The starting design is a nanobody that sits against a helical face of L-dopachrome isomerase from Neocallimastigaceae. Every structure and every verdict on binding here comes from computation rather than experiment.

Target sequence: MPFIEIRTNATFNDKNRALKEVSSLVAKCLGKPESYVDVCIIDNVAMSFGGSTDTAALITLGSLGCIDARSNKSTSAAIFKYLGETIGLNSRRGYIHFIDLPAEDTGYGGSTFA

Starting nanobody: QVQLQESGGGLVQAGSSLRLACAATGSTFKPHVMGWYRQAPGKQRGMVAIIFSFGFALYADSVKGRFTISRDNAKNTVYLQMNSLKPEDTATYYCHAELFPDGSDYGPTEEYWGQGTQVTVSS

Computed backbone of the complex, before any changes:
Amino acid sequence: MPFIEIRTNATFNDKNRALKEVSSLVAKCLGKPESYVDVCIIDNVAMSFGGSTDTAALITLGSLGCIDARSNKSTSAAIFKYLGETIGLNSRRGYIHFIDLPAEDTGYGGSTFA
Amino acid sequence: QVQLQESGGGLVQAGSSLRLACAATGSTFKPHVMGWYRQAPGKQRGMVAIIFSFGFALYADSVKGRFTISRDNAKNTVYLQMNSLKPEDTATYYCHAELFPDGSDYGPTEEYWGQGTQVTVSS
Repeated sequence: MPFIEIRTNATFNDKNRALKEVSSLVAKCLGKPESYVDVCIIDNVAMSFGGSTDTAALITLGSLGCIDARSNKSTSAAIFKYLGETIGLNSRRGYIHFIDLPAEDTGYGGSTFA
Repeated sequence: QVQLQESGGGLVQAGSSLRLACAATGSTFKPHVMGWYRQAPGKQRGMVAIIFSFGFALYADSVKGRFTISRDNAKNTVYLQMNSLKPEDTATYYCHAELFPDGSDYGPTEEYWGQGTQVTVSS
């Protein structure tokens, strides 16, 4: 049950398309059904990295499973390549925080996944 | 109406190479994902390799280092170079494409499958 939140001081030119592209990217990278992928893009926010306001990003990606050292490297590569192509992000000017979520700590449909 | 046309399958000996191609026709938009899945008798269809329109590729562990996927976005065509083929690679290989709906971007992602091409690797 993956989610991703992308915060950036850059602008996505077509946010609806970016939502769809990121949704597909996360599903493929994690090997999860896309129907449960939750994507949030928050662009044009005040942000600095290393004291500079050049293009930057702050990203959180959580999932019930599929969060591990090897998978995270692949997912990081995909997300930074995508953001480089779409918003001109330098891959050294952002972080992805990966969160492995317990099923009992994820609410859905008025219950949890436990 | 999008159609996928596969080519390049066949019967080969272990250690040989094959190159699959798949062209997507009938759309003015490039697919955001193209690739191949395979299904051996008695097995579920599984991902072999996919490539995004921005050039990032994902591979099944069993083919990493032996298979290379590439795409020509101008032709909406994807290629799979299969080197060092093993008998375990014997399967029907299906081309797959995912597209966003034309213009509006509010509709669901559309998925298309080819008819499949047989790859048989003899020892």

Residues are numbered sequentially along each chain, without an antibody numbering scheme. The binder's CDR2 lays F52, F54 and F56 across a patch formed by the target's L25, K28, A77, A78, K81, Y82 and E85. The target's K28 is flanked by binder residues V33, I50, F52 and L58, and forms a salt bridge with the binder's E98. In CDR1, H32 hydrogen-bonds to target S24, while CDR3 runs over target N16, R17, K20 and E21. From the framework, D61 pairs with target R70. Each variant is compared with its parent, the best design up to that point.

The F56T variant is predicted to perform far worse than the parent. The CDR2 phenylalanine lies over the target's A77, A78 and K81, whereas threonine reaches target L25 and A78. The pose shifts, and the binder's F54 loses its hold on target L25, K81 and E85. A small, partly polar side chain seems a poor cover for this greasy surface, and the parent stays.

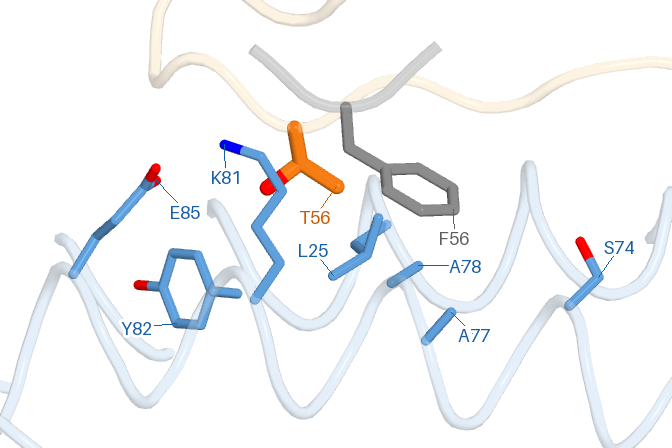
F56T near target A77, A78 and K81, with the old side chain in gray, the new one in orange and target residues in blue. Throughout, dashed lines are the polar contacts of just the one model drawn; some don't hold up in repeat predictions, and the text doesn't count them.

H32F is predicted to improve binding. The histidine's hydrogen bond to target S24 gives way to a ring nestled among target E21, S24 and Y82, which likely buries more nonpolar surface. The target's S24 finds a new partner in the binder's E98, and the binder's Y37 and H96 gain hydrogen bonds to target K28. This variant becomes the parent.

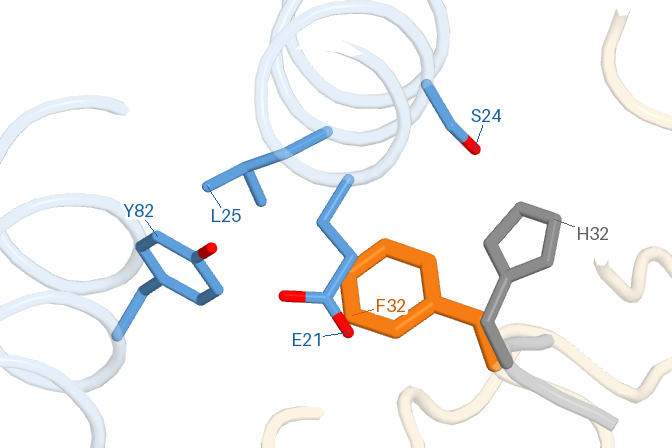
H32F beside target E21, S24, L25 and Y82.

One would expect the F100I variant to bind more tightly than its parent. Isoleucine keeps this CDR3 position against target R17, K20 and E21, and its backbone now hydrogen-bonds to R17. The binder's D102 gains a salt bridge to the same arginine, its D105 no longer crowds the like-charged target D14, and its F54 adds a backbone hydrogen bond to target K81. The smaller side chain may let the loop settle more comfortably. F100I is carried forward.

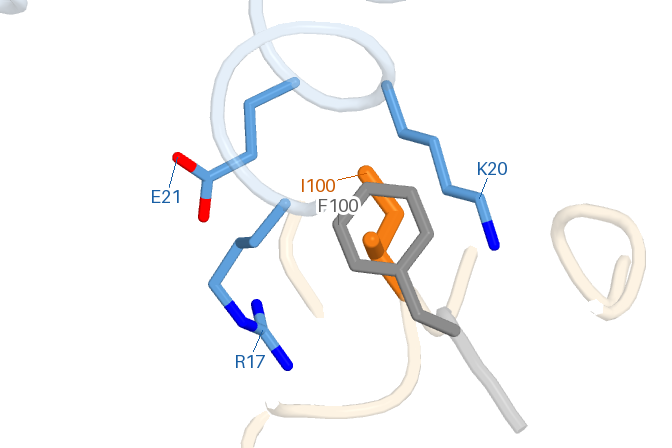
F100I with target R17, K20 and E21.

With L99V, P101G and T109L together in CDR3, the next variant is predicted to outperform the parent. Position 99 has no steady target contact either way, and G101 lacks the proline's backbone hydrogen bond to target R17. L109 leans on target K20, where threonine only grazed target E34. Meanwhile, the binder's D102 loses its salt bridge, and its I100 gives up both the hydrogen bond to target R17 and the contact with E21. These losses make the gain hard to explain, and no single substitution can take the credit. All three pass into the new parent.

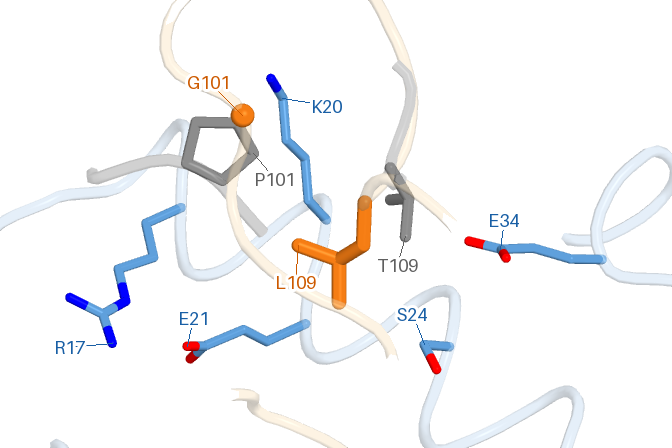
T109L and P101G near target R17, K20, E21 and E34.

P108Y is expected to impair binding. The proline only brushes target K20 and E34, and the much larger tyrosine does no more than brush K20. The contacts say little about the drop, though proline's restricted backbone may help shape CDR3. The substitution is dropped.

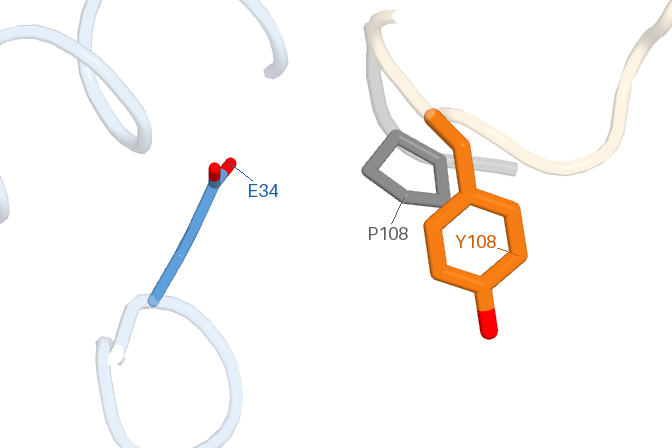
P108Y near target E34.

One would expect F56G to bind more weakly than the parent. Without a side chain, this position leaves target A77 and A78 and scarcely reaches K81, and the binder's F54 loses its backbone hydrogen bond to that lysine. Lost nonpolar cover is the likely cost, perhaps along with a looser CDR2. F56 stays.

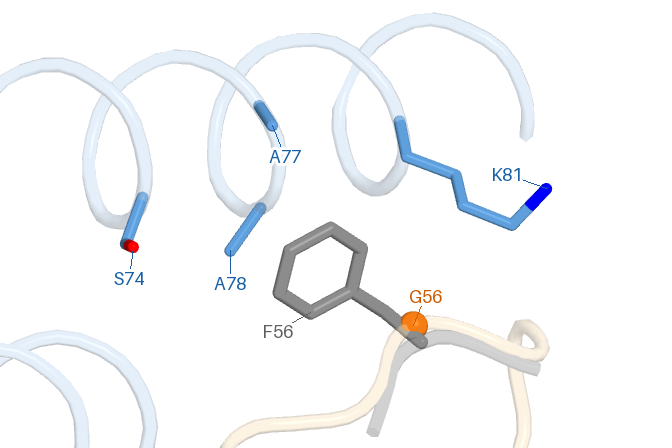
F56G facing target A77, A78 and K81.

In the model, P108V performs worse than the parent. Valine makes no lasting contact with the target, and the binder's L109 comes off target K20, although its I100 regains target E21. Since tyrosine also falls short here, the proline probably matters more for loop geometry than for what it touches, and it is retained.

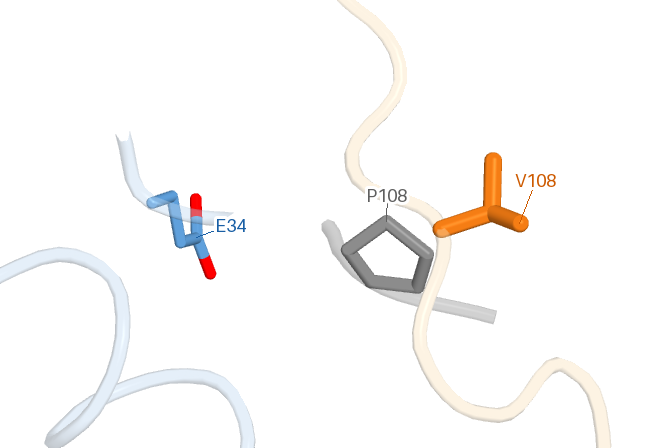
P108V alongside target E34.

Combining F32I, F52I and F54Q is predicted to impair binding severely. In the parent, all three rings meet target L25, with F32 and F54 also reaching target Y82 and F52 resting on target K28. The variant cannot be placed on the target with confidence, so there are no new contacts to read. Dismantling the aromatic cluster is a plausible cause, but the blame cannot be divided among the substitutions. None is kept.

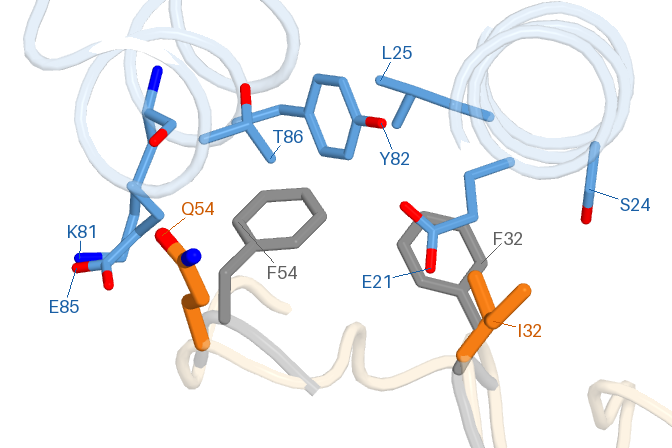
F54Q and F32I near target S24, L25, K81 and Y82, with the variant laid onto the parent's pose.

One would expect H96N to bind about as tightly as the parent. The histidine hydrogen-bonds to target K28, while the shorter asparagine has no steady partner on the target. That bond appears dispensable, perhaps because the binder's Y37 and E98 still attend to the lysine. The parent is unchanged.

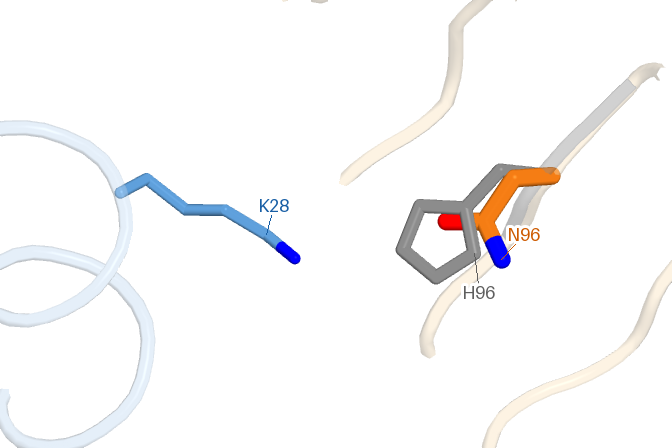
H96N next to target K28.

L109P is predicted to perform worse than the parent. The leucine's contact with target K20 is replaced by a glancing one with target E34. The binder's E98 loses its salt bridge to target K28, and its I100 trades packing against target R17 for a backbone hydrogen bond to it and contact with E21. A further backbone bond, from binder G103 to target D14, evidently does not make up the difference. Proline may distort the loop as well as uncover K20, and L109 stays.

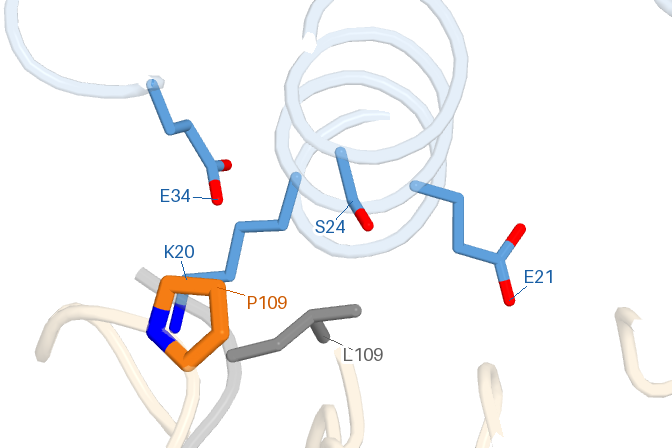
L109P among target K20, E21, S24 and E34.

Y106F makes little difference to predicted binding. In the current parent, this CDR3 tyrosine only skims target K20, and phenylalanine does the same. The hydroxyl seems to have no job at the interface, and the parent stands.

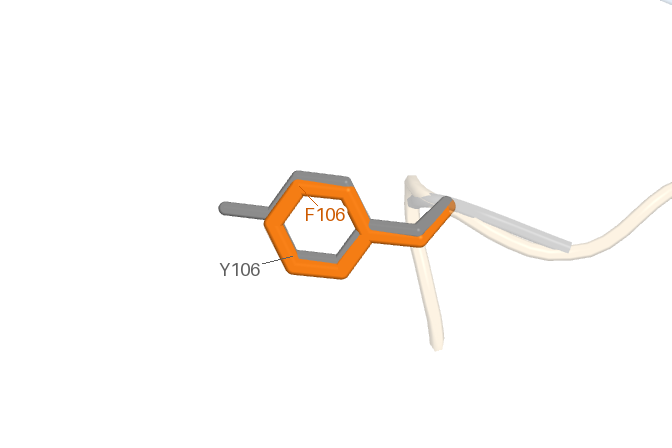
Y106F, with no target residue close enough to be drawn.

One would expect F56V to bind much as the parent does. Valine gives up target A77 but holds A78 and K81, and the binder's F54 picks up A78 while losing its backbone hydrogen bond to K81. Set beside glycine and the similarly shaped threonine, the latter tried on an earlier parent, this suggests that the site needs a nonpolar side chain but not necessarily a ring. With no clear gain, F56 remains.

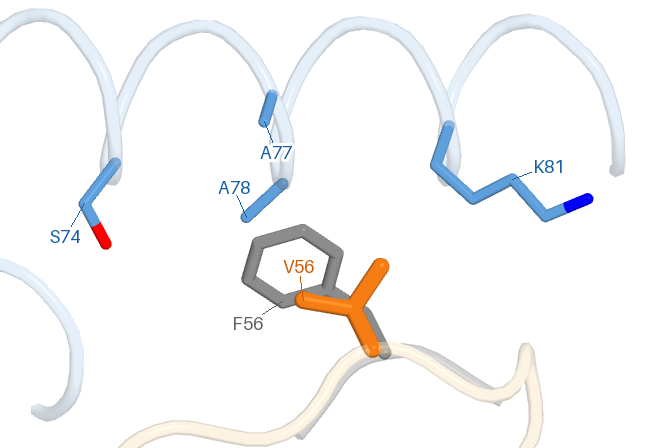
F56V over target A77, A78 and K81.

The F32H variant, which restores the starting residue, is predicted to perform far worse than the parent. Phenylalanine here spans target E21, S24, L25 and Y82. Histidine keeps only E21, touching it and hydrogen-bonding to its backbone. In both directions, then, the comparison favors the nonpolar ring, presumably because it fills this hollow better. F32 is kept.

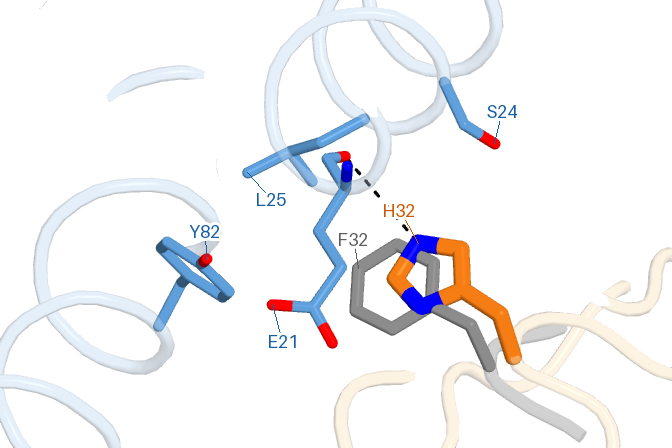
F32H against target E21, S24, L25 and Y82.

L109Q is expected to weaken binding. Glutamine hydrogen-bonds to target E34 and the backbone of target K20, and the binder's I100 regains its bond to target R17 and its contact with E21, but the leucine's packing against K20 is gone. Exposed hydrogen bonds compete with water and may be worth less than covering the lysine's hydrocarbon stem, a contact that proline also forfeits. The leucine stays.

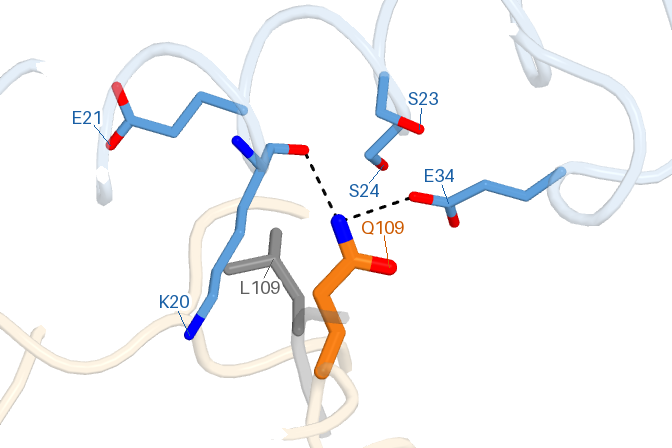
L109Q with target K20, S24 and E34.

One would expect F54M to bind far more weakly than the parent. The phenylalanine sits among target L25, K81, Y82 and E85, with its backbone bonded to K81, whereas the methionine variant finds no reliable placement. Hydrophobicity alone seems insufficient here, and a flat, rigid ring may be what seats CDR2. The substitution is discarded.

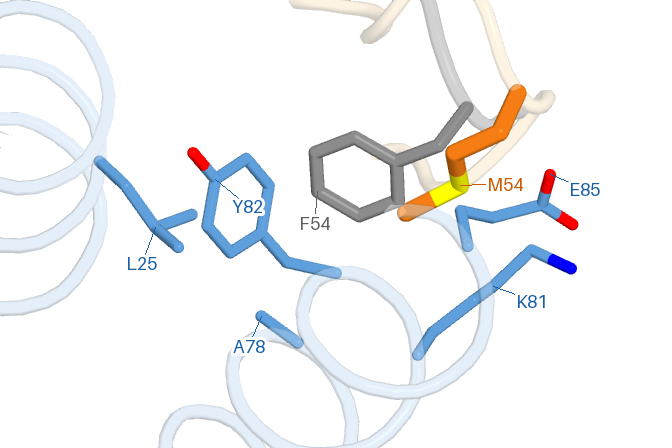
F54M near target L25, K81, Y82 and E85, with the variant superposed on the parent's pose.

The variant carrying F52L, L58F and P108A fares far worse than the parent in the prediction. L52 hardly reaches target L25 and leaves target K28, both of which the ring contacted. F58 meets target K28 and C29 just as leucine did, and A108 makes no steady contact. The binder's Y37 and H96 lose their bonds to target K28, and its L109 slips off target K20. Both the smaller residue at 52 and the missing proline are suspects, but their effects cannot be separated. The parent holds.

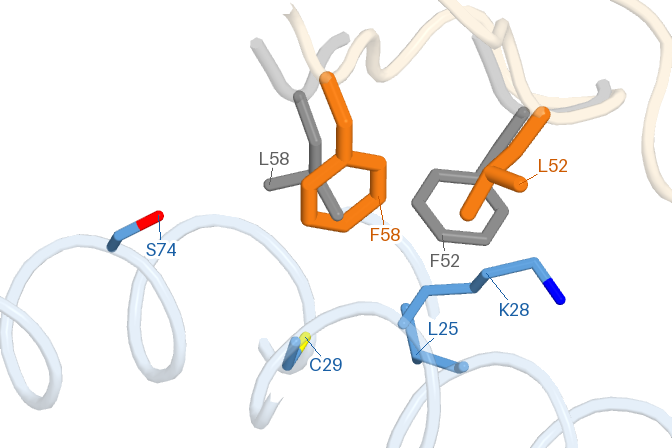
L58F and F52L around target L25, K28 and C29.

F54R is predicted to impair binding greatly. Arginine abandons the phenylalanine's site between target L25, K81, Y82 and E85. It instead forms a salt bridge with target E21 and a hydrogen bond with target T86, while lying against the like-charged target R17. The pose shifts, taking the binder's F32 off target S24 and Y82 and breaking the bond from its Y37 to target K28. As with methionine, losing the ring appears to unseat the binder, so F54 stays.

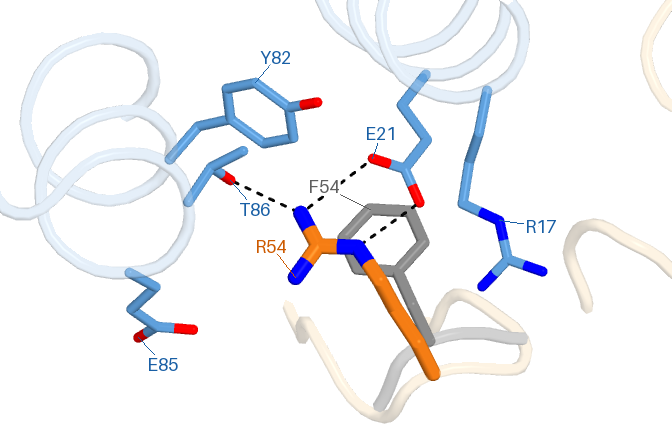
F54R near target R17, E21 and T86, with the parent laid onto the new pose.

One would expect the variant with S104D, D105S and E111D to bind about as tightly as the parent. D104 loses the serine's backbone hydrogen bond to target K20 and only grazes it, while S105 preserves the aspartate's backbone bond to that lysine. Position 111 has no steady contact in either form. These side chains seem to matter little, though opposing effects could cancel, and none of the substitutions is adopted.

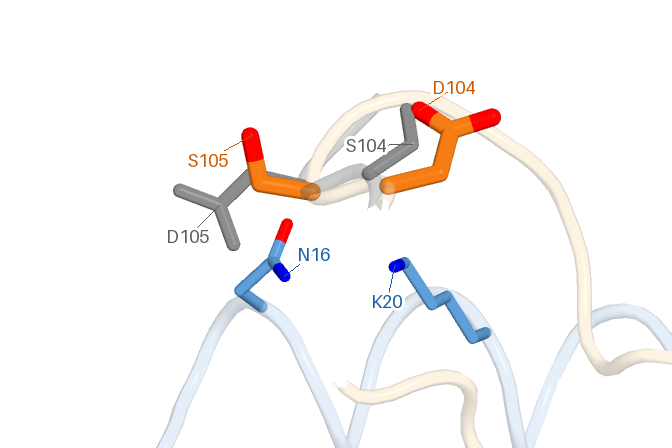
D105S and S104D beside target N16 and K20.

The best design overall carries H32F, L99V, F100I, P101G and T109L. It has a confidently modelled interface and is predicted to bind far better than the starting nanobody.

Final nanobody: QVQLQESGGGLVQAGSSLRLACAATGSTFKPFVMGWYRQAPGKQRGMVAIIFSFGFALYADSVKGRFTISRDNAKNTVYLQMNSLKPEDTATYYCHAEVIGDGSDYGPLEEYWGQGTQVTVSS

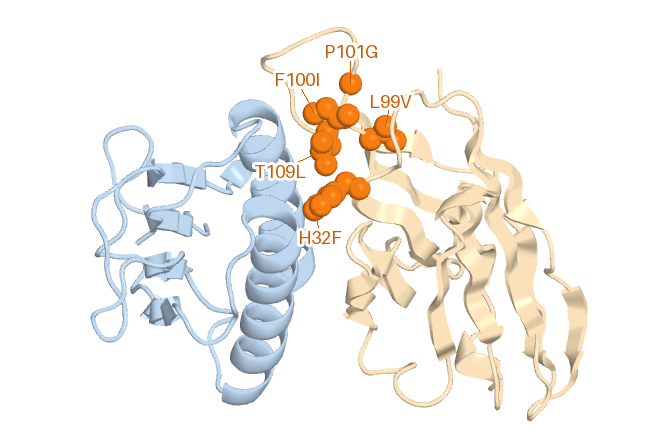
The whole final complex, with the target in pale blue, the binder in pale orange and side chains that differ from the start as orange spheres.

For this target, the predictions favor an aromatic cluster around its L25 and Y82. Phenylalanine at binder positions 32 and 54 has the clearest support, while F52 completes the cluster but has only been replaced in combinations. Binder position 56 needs a nonpolar side chain over target A78 and K81, and valine does about as well as phenylalanine. The target's K28 is held by the binder's V33, I50, F52 and L58, with a salt bridge from E98 and a hydrogen bond from Y37, and the extra bond from H96 appears optional.

In CDR3, the predictions favor isoleucine at 100 against target R17, leucine at 109 against target K20, and proline at 108, probably for loop shape. Binder residues 104, 105 and 107 hold K20 through their backbones, and the side chains at 104 to 106 and 111 tolerate the modest changes tried. The changes to avoid are removing the rings around target L25, putting glycine or threonine at binder position 56, replacing the binder's P108, and trading nonpolar packing for polar contacts, which lowers predicted binding at binder positions 32, 54 and 109 alike.